# Designing a minibinder for a MerR family regulator

The target is a MerR family transcriptional regulator from Desulfovibrionaceae, possibly a single domain of it.

Target sequence: MTPDITSARNLPSRSKLYSRRQLLEITGVGEVRLTEILELGWIDPIMAGNDEPLFLVRDVYRIGKLQRIATDFDVCLTGASIIVDLLDRIETLEKRVEELRRLL

Starting binder sequence: MKKKKERKRKLRQYKRIIKALEALLKRLDKMAKVVREVMEEVEEKNDDGEDKIAQELKELLREIDKTAGILDRLLMANKRQAAEILKELKKD

The two are predicted to dock like this:
Amino acid sequence: MTPDITSARNLPSRSKLYSRRQLLEITGVGEVRLTEILELGWIDPIMAGNDEPLFLVRDVYRIGKLQRIATDFDVCLTGASIIVDLLDRIETLEKRVEELRRLL
Amino acid sequence: MKKKKERKRKLRQYKRIIKALEALLKRLDKMAKVVREVMEEVEEKNDDGEDKIAQELKELLREIDKTAGILDRLLMANKRQAAEILKELKKD
Repeated sequence: MTPDITSARNLPSRSKLYSRRQLLEITGVGEVRLTEILELGWIDPIMAGNDEPLFLVRDVYRIGKLQRIATDFDVCLTGASIIVDLLDRIETLEKRVEELRRLL
Repeated sequence: MKKKKERKRKLRQYKRIIKALEALLKRLDKMAKVVREVMEEVEEKNDDGEDKIAQELKELLREIDKTAGILDRLLMANKRQAAEILKELKKD
């Protein structure tokens, strides 16, 4: 298998890449919604040789979180993306605090 | 049609998100408290070699405070929506 690894520019390791079709199937988001997400600059896909976007596992998980939050809280796509960013930021901040405590 | 039932459903959804946002603010408050405690330890030792760590702690606290501010505005917006729905339900 599989055509999903061929054009990754920043593939330093064995990261799996997902096609647009695979991402839509996994996450359940619609094509229009994905276009809106990409226009926000919220996800930065890796562009394949004929301008097809490829997505990292992290992108798939973030879009999956977005779908869950938009559904669970009945918020618009933009609102859901803000909440996902806040959650990711909070998790990053918690890790930085823990790392600093270990140094001291 | 069934406007009252739809309003009750939306109110429940707003209550859920308000509760989730409040939990996130508590996590940020905890982090800020820990960072301030560590900053006091660094200052009390009066170690000039630790200026880079003090700078990182100040930046971290600033990022926590900025994030809490965004979250608080979002919380207040959702509370206003819930209050409006509750007000309309009480008119009936």

All structures and binding effects described here are predicted by computation rather than measured.

## Trial 1: Glu6Gln, Leu11Tyr, Ile17Thr and Met31Leu

The variant with Glu6Gln, Leu11Tyr, Ile17Thr and Met31Leu has a predicted affinity similar to that of the starting design. All four swaps lie in the binder's first helix, where positions 6 and 11 make no lasting target contact before or after. Ile17 rests against target Phe73, whereas the smaller, more polar threonine only grazes target Val75 and Ile83. Leu31 preserves methionine's contacts with target Leu93, Glu94 and Val97, as befits a similarly sized hydrophobic residue. The starting design remains the current lead, on which the next trial builds.

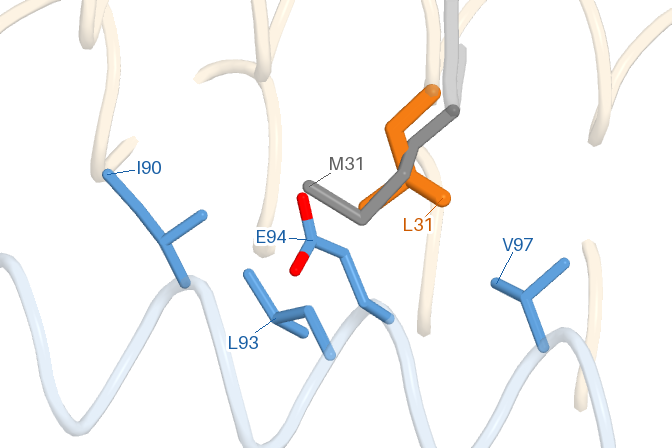
Met31Leu, with the old side chain in gray, the new one in orange, and target Ile90, Leu93, Glu94 and Val97 in blue. In every panel, a dashed line is a polar contact in that particular model; the discussion ignores those that don't recur across predictions.

## Trial 2: Lys10Arg, Gln13Tyr, Leu24Ile and Met31Asp

Predicted binding worsens with Lys10Arg, Gln13Tyr, Leu24Ile and Met31Asp. This first-helix variant cannot be placed reliably on the target, so only the old contacts offer clues. Lys10 has no stable partner, Gln13 meets target Asp74, and Leu24 lies against target Leu87 and Ile90. Met31Asp is a plausible culprit, since it would put a negative charge beside the target's hydrophobic Leu93 and Val97 and acidic Glu94, but its effect is not isolated. All four swaps are dropped.

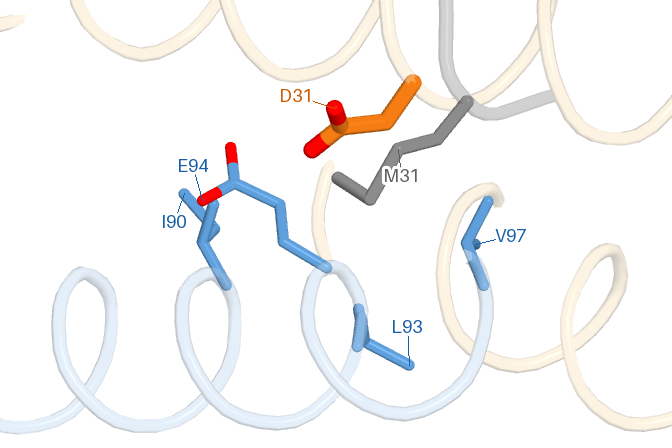
Met31Asp beside target Ile90, Leu93, Glu94 and Val97.

## Trial 3: Thr67Ile

The computed affinity conferred by Thr67Ile roughly equals that of the current lead. On the binder's second helix, Thr67 leans against target Arg89. The more hydrophobic isoleucine keeps that contact and also reaches target Ile90, but binder Leu24 loses touch with Ile90. The gain and loss may cancel, and threonine stays.

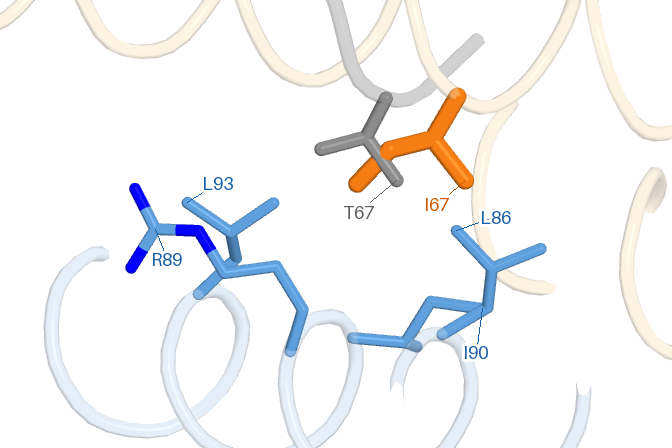
Thr67Ile with target Leu86, Arg89, Ile90 and Leu93.

## Trial 4: Leu28Phe

Variant Leu28Phe has lower predicted affinity than the current lead. Leu28, in the binder's first helix, nestles against target Ile90, while the phenylalanine variant yields no trustworthy bound arrangement. Both residues are hydrophobic, so the likely difficulty is fitting a large, rigid ring between closely packed helices. Leucine is retained.

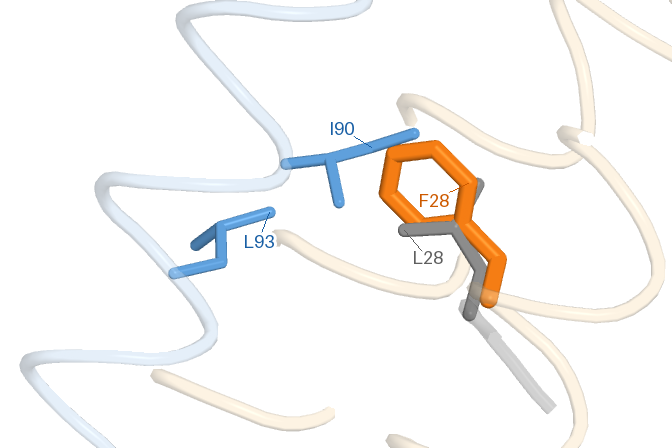
Leu28Phe near target Ile90 and Leu93.

## Trial 5: Gln13Glu, Glu63Phe, Ile70Phe and Leu74Asn

Modelled binding weakens with Gln13Glu, Glu63Phe, Ile70Phe and Leu74Asn. The variant's placement is uncertain, leaving several possible causes. Glu13 would bring a like charge near target Asp74. On the binder's second helix, Phe63 gives up a salt bridge to target Arg96, Phe70 adds bulk against target Leu86, and polar Asn74 replaces a leucine that brushes target Ile83 and Leu86. No swap can be blamed individually, and none is kept.

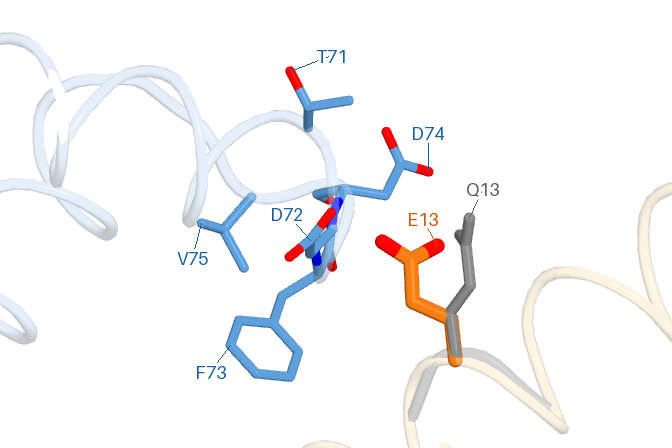
Gln13Glu, with the variant laid onto the earlier design's pose, near target Asp72, Phe73, Asp74 and Val75.

## Trial 6: Lys45Ile

The predicted affinity conferred by Lys45Ile exceeds that of the current lead. Position 45 sits near the end of the binder's first helix, and neither side chain touches the target consistently here. Far away, binder Ile17 gains a contact with target Ile83, but the local contacts do not explain the improvement. The variant becomes the current lead.

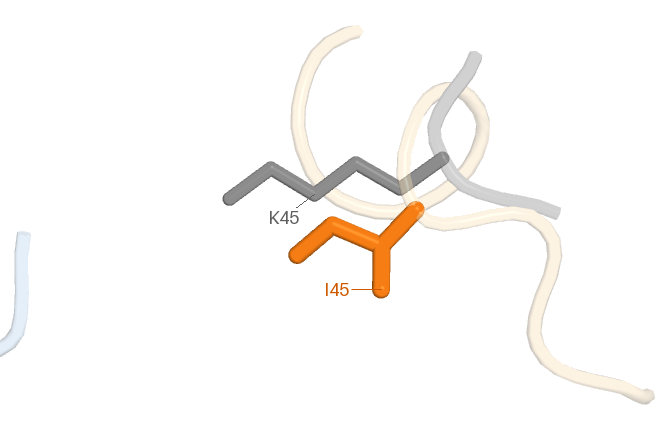
Lys45Ile, with no target residue close enough to be drawn.

## Trial 7: Glu63Gln

Variant Glu63Gln shows lower computed affinity than the current lead. In that design, binder Glu63 forms its salt bridge with target Arg89. Neutral glutamine instead makes a hydrogen bond to target Arg96, while binder Ile17 and Leu60 lose contact with target Ile83 and Leu100, respectively. Losing both charge attraction and packing may account for the decline in this setting. The swap is not adopted here.

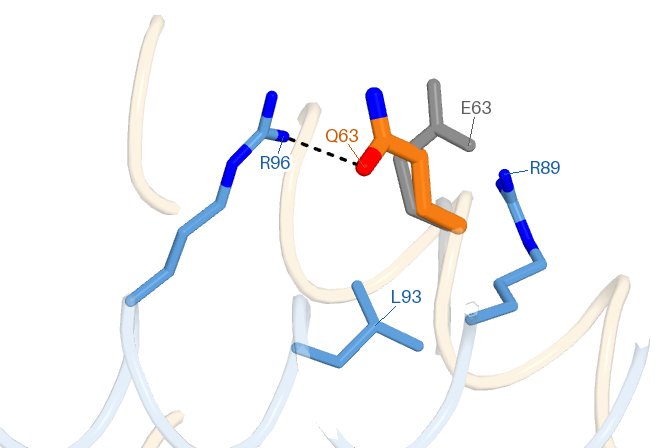
Glu63Gln among target Arg89, Leu93 and Arg96.

## Trial 8: Arg27Leu

Predicted binding with Arg27Leu worsens sharply. Arg27, midway along the binder's first helix, forms a salt bridge with target Glu94. Leucine is shorter and uncharged, and only skims target Ile90 and Glu94. A new contact between binder Thr67 and target Ile90 does not compensate. The large drop suggests that this charge pair is an important anchor, and arginine stays.

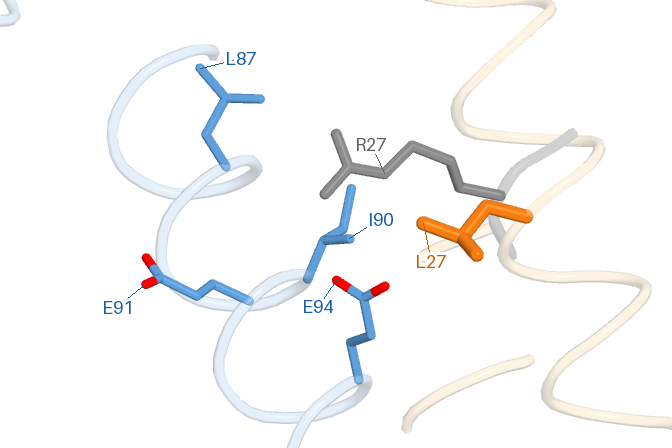
Arg27Leu opposite target Leu87, Ile90, Glu91 and Glu94.

## Trial 9: Arg16Asn, Met31Leu, Glu63Gln and Ile64Arg

The modelled affinity conferred by Arg16Asn, Met31Leu, Glu63Gln and Ile64Arg surpasses that of the current lead. Asn16 still lies against target Phe73, but hydrogen-bonds to that residue's backbone, whereas arginine reaches the backbone of target Asp72. Leu31 keeps methionine's partners. Gln63 trades the salt bridge to target Arg89 for packing against target Leu93, which Arg64 touches only lightly compared with Ile64.

Elsewhere, binder Ile17 moves from target Ile83 to Val75, and binder Arg27 and Val35 pick up target Ile90 and Val97, respectively. Binder Val34 parts from target Arg101, and binder Leu60 from target Leu100. The credit belongs to the combination, and all four swaps enter the current lead. Notice that Glu63Gln, unfavorable alone, can be part of a favorable set.

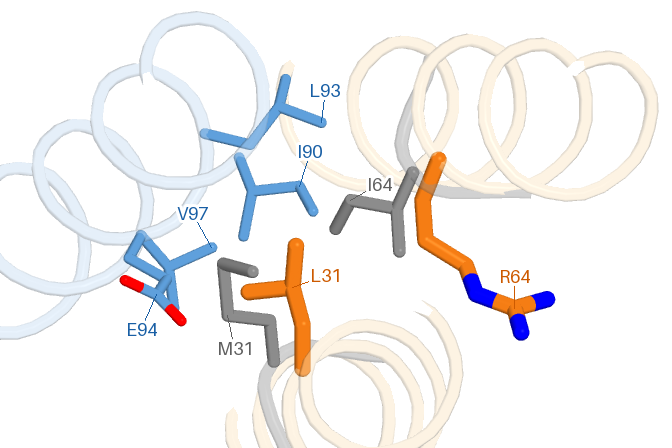
Met31Leu and Ile64Arg around target Ile90, Leu93, Glu94 and Val97.

## Trial 10: Val42Ala

Variant Val42Ala has an expected affinity close to that of the current lead. Late in the binder's first helix, valine and alanine both contact target Leu104. Valine's extra bulk apparently adds little, but removing it brings no clear benefit, so Val42 remains.

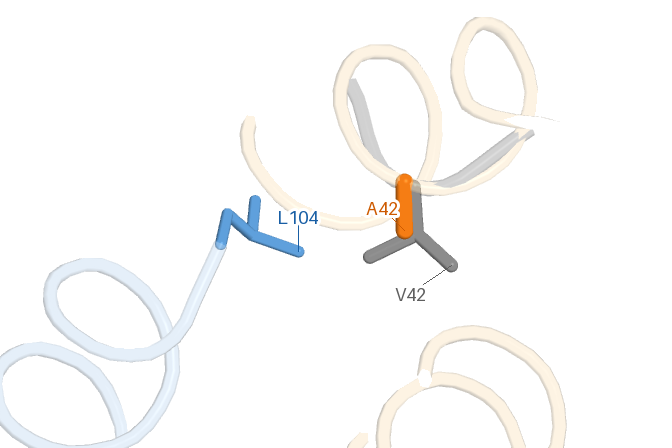
Val42Ala next to target Leu104.

## Trial 11: Ile45Glu

Computed binding holds with Ile45Glu. In the current lead, binder Ile45 now reaches target Leu104, and glutamate loses that contact at no evident cost. The gain in trial 6 may therefore owe more to removing lysine than to adding a hydrophobic group, although the surrounding sequence has since changed. Ile45 is kept.

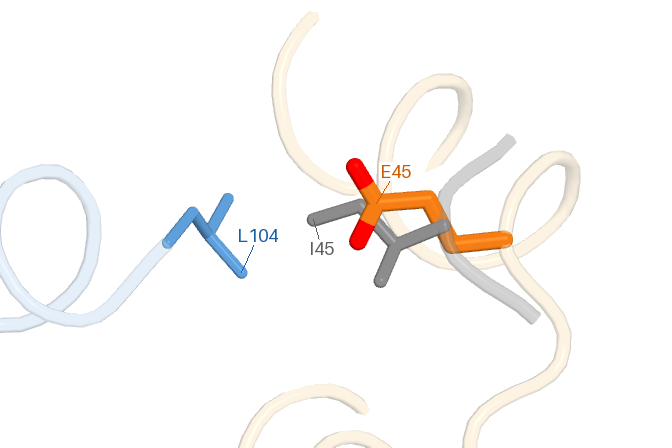
Ile45Glu near target Leu104.

## Trial 12: Lys90Arg

The predicted affinity conferred by Lys90Arg about matches that of the current lead. At the end of the binder's second helix, neither residue engages the target steadily. Exchanging one positive side chain for another there presumably changes little, and lysine stays.

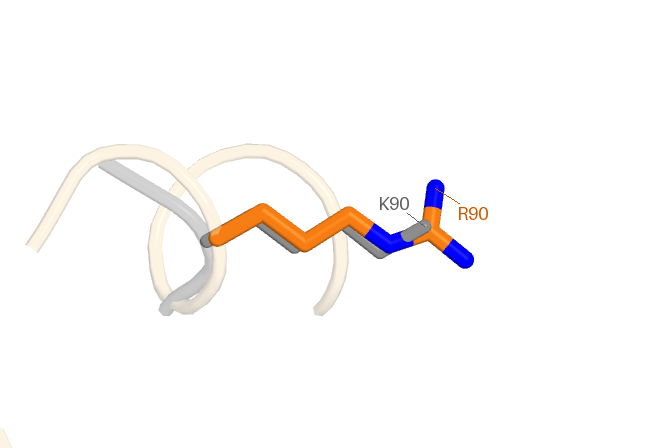
Binder Lys90Arg, with no target residue near enough to appear.

## Trial 13: Ala20Ile

Variant Ala20Ile has higher predicted affinity than the current lead. Ala20, in the binder's first helix, offers only a methyl group to target Phe73. Isoleucine maintains that contact and extends to target Ile83. It probably fills spare hydrophobic space between the target's loop and helix, burying more nonpolar surface. The swap joins the current lead.

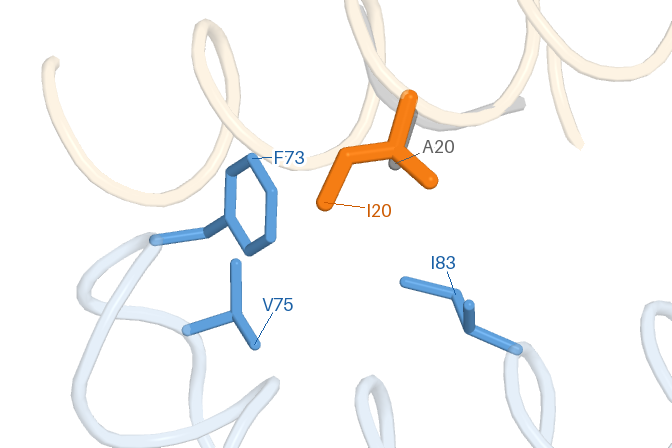
Ala20Ile with target Phe73, Val75 and Ile83.

## Trial 14: Tyr14His

Modelled binding is essentially unchanged with Tyr14His. Neither ring makes a persistent target contact from this position in the binder's first helix, which likely explains the indifference. Tyrosine is retained.

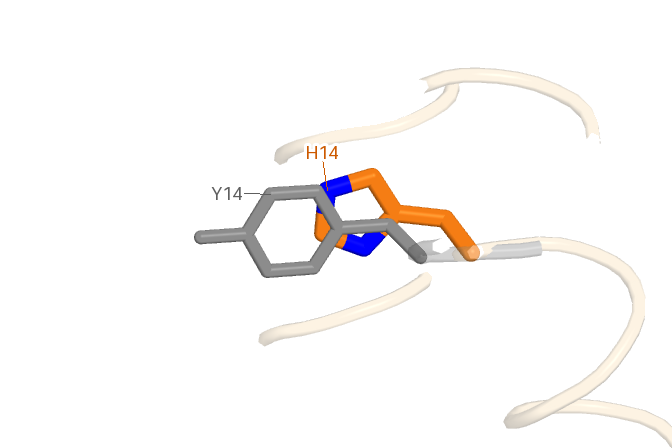
Tyr14His, with no target residue within drawing range.

## Trial 15: Ile53Val

The computed affinity conferred by Ile53Val is about level with that of the current lead. Early in the binder's second helix, Ile53 contacts target Leu100 and Leu103, while the shorter valine reaches only Leu100. Binder Asn16 also gains a hydrogen bond to the backbone of target Asp74. These changes may be minor or may offset each other, and Ile53 stays.

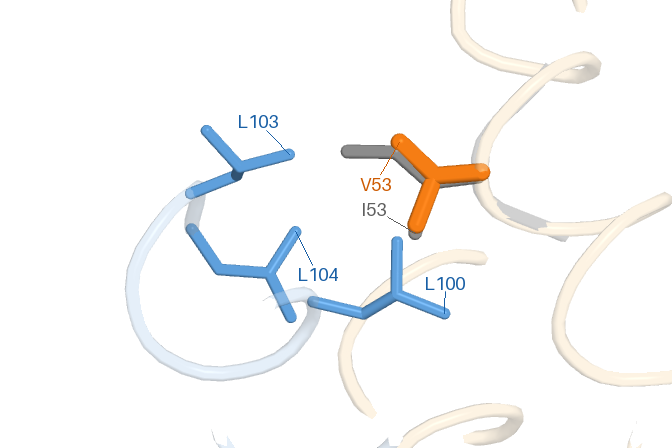
Ile53Val alongside target Leu100, Leu103 and Leu104.

## Trial 16: Val42Met

Variant Val42Met resembles the current lead in predicted affinity. Methionine meets target Leu104, as valine and alanine do. That leucine ends the target chain shown, so the site may be too open to select for side-chain size. The swap is set aside.

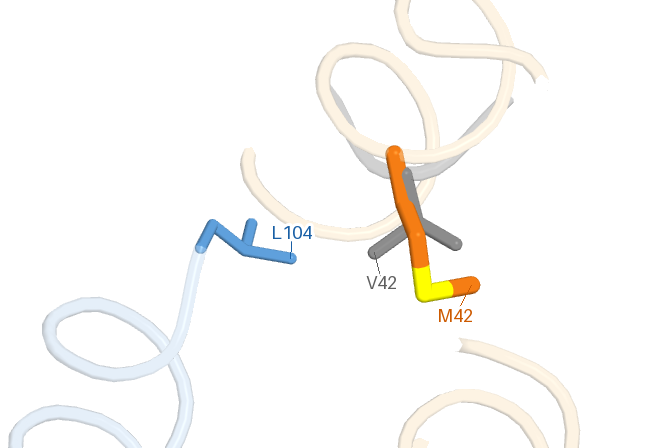
Val42Met beside target Leu104.

## Trial 17: Leu28Ile, Leu31Ile, Val42Lys and Ile45Met

Binding is predicted to hold with Leu28Ile, Leu31Ile, Val42Lys and Ile45Met. Along the binder's first helix, Ile28 exchanges leucine's packing against target Ile90 for glancing contacts with Ile90 and Leu93. Ile31 retains target Leu93 and Glu94 but loses Val97. Lys42 still reaches target Leu104, whereas Met45 does not, and binder Gln63 loses target Leu93. The contacts do not explain why this thinner packing goes unpenalized. None of the swaps is carried forward.

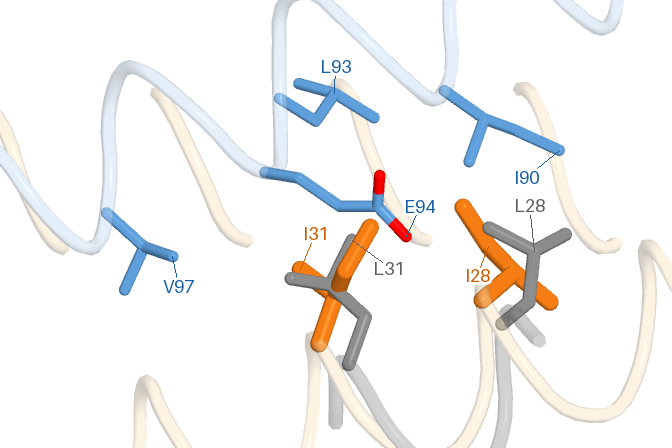
Leu31Ile and Leu28Ile facing target Ile90, Leu93, Glu94 and Val97.

## What this target wants from a binder

The best design overall comes from trial 13 and is predicted to bind far better than the start. It carries Arg16Asn, Ala20Ile, Met31Leu, Lys45Ile, Glu63Gln and Ile64Arg, and its interface is modelled with confidence.

Final binder sequence: MKKKKERKRKLRQYKNIIKILEALLKRLDKLAKVVREVMEEVEEINDDGEDKIAQELKELLRQRDKTAGILDRLLMANKRQAAEILKELKKD

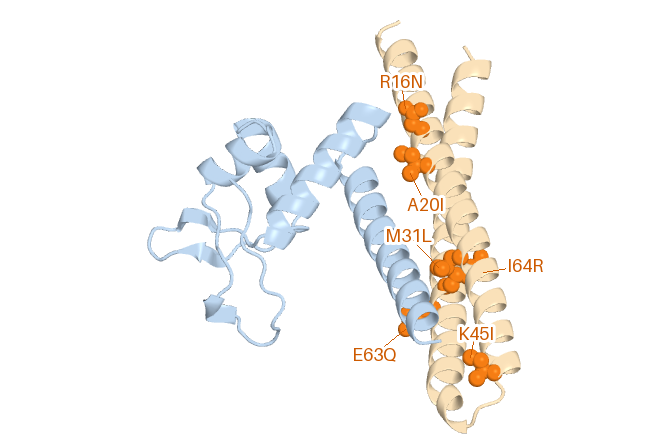
The whole final complex, with the target in pale blue, the binder in pale orange, and side chains that differ from the start as orange spheres.

The predictions favor two binder helices that cover the target's hydrophobic stripe with aliphatic side chains. On the first, Leu24, Leu28, Leu31 and Val35 follow the target from Leu86 through Ile90 and Leu93 to Val97. On the second, Leu71, Leu60, Leu57 and Ile53 span target Leu86 to Leu103. Near the target's loop, binder position 20 favors isoleucine over alanine, linking target Phe73 and Ile83, while binder Asn16 supplies a hydrogen bond to the loop's backbone.

The clearest polar preference is for a long, positive side chain at binder position 27, where arginine pairs with target Glu94. Binder position 63 depends on context: glutamate is favored in isolation, yet glutamine is accommodated alongside Asn16, Leu31 and Arg64. Binder position 42 accepts varied side chains, as does 45, although lysine there fares worse than isoleucine.

The predictions argue against replacing binder Arg27 with a hydrophobic residue or placing a bulky ring at position 28. More tentatively, since the evidence comes from grouped swaps, they discourage acidic residues at binder positions 13 and 31, which face acidic residues on the target.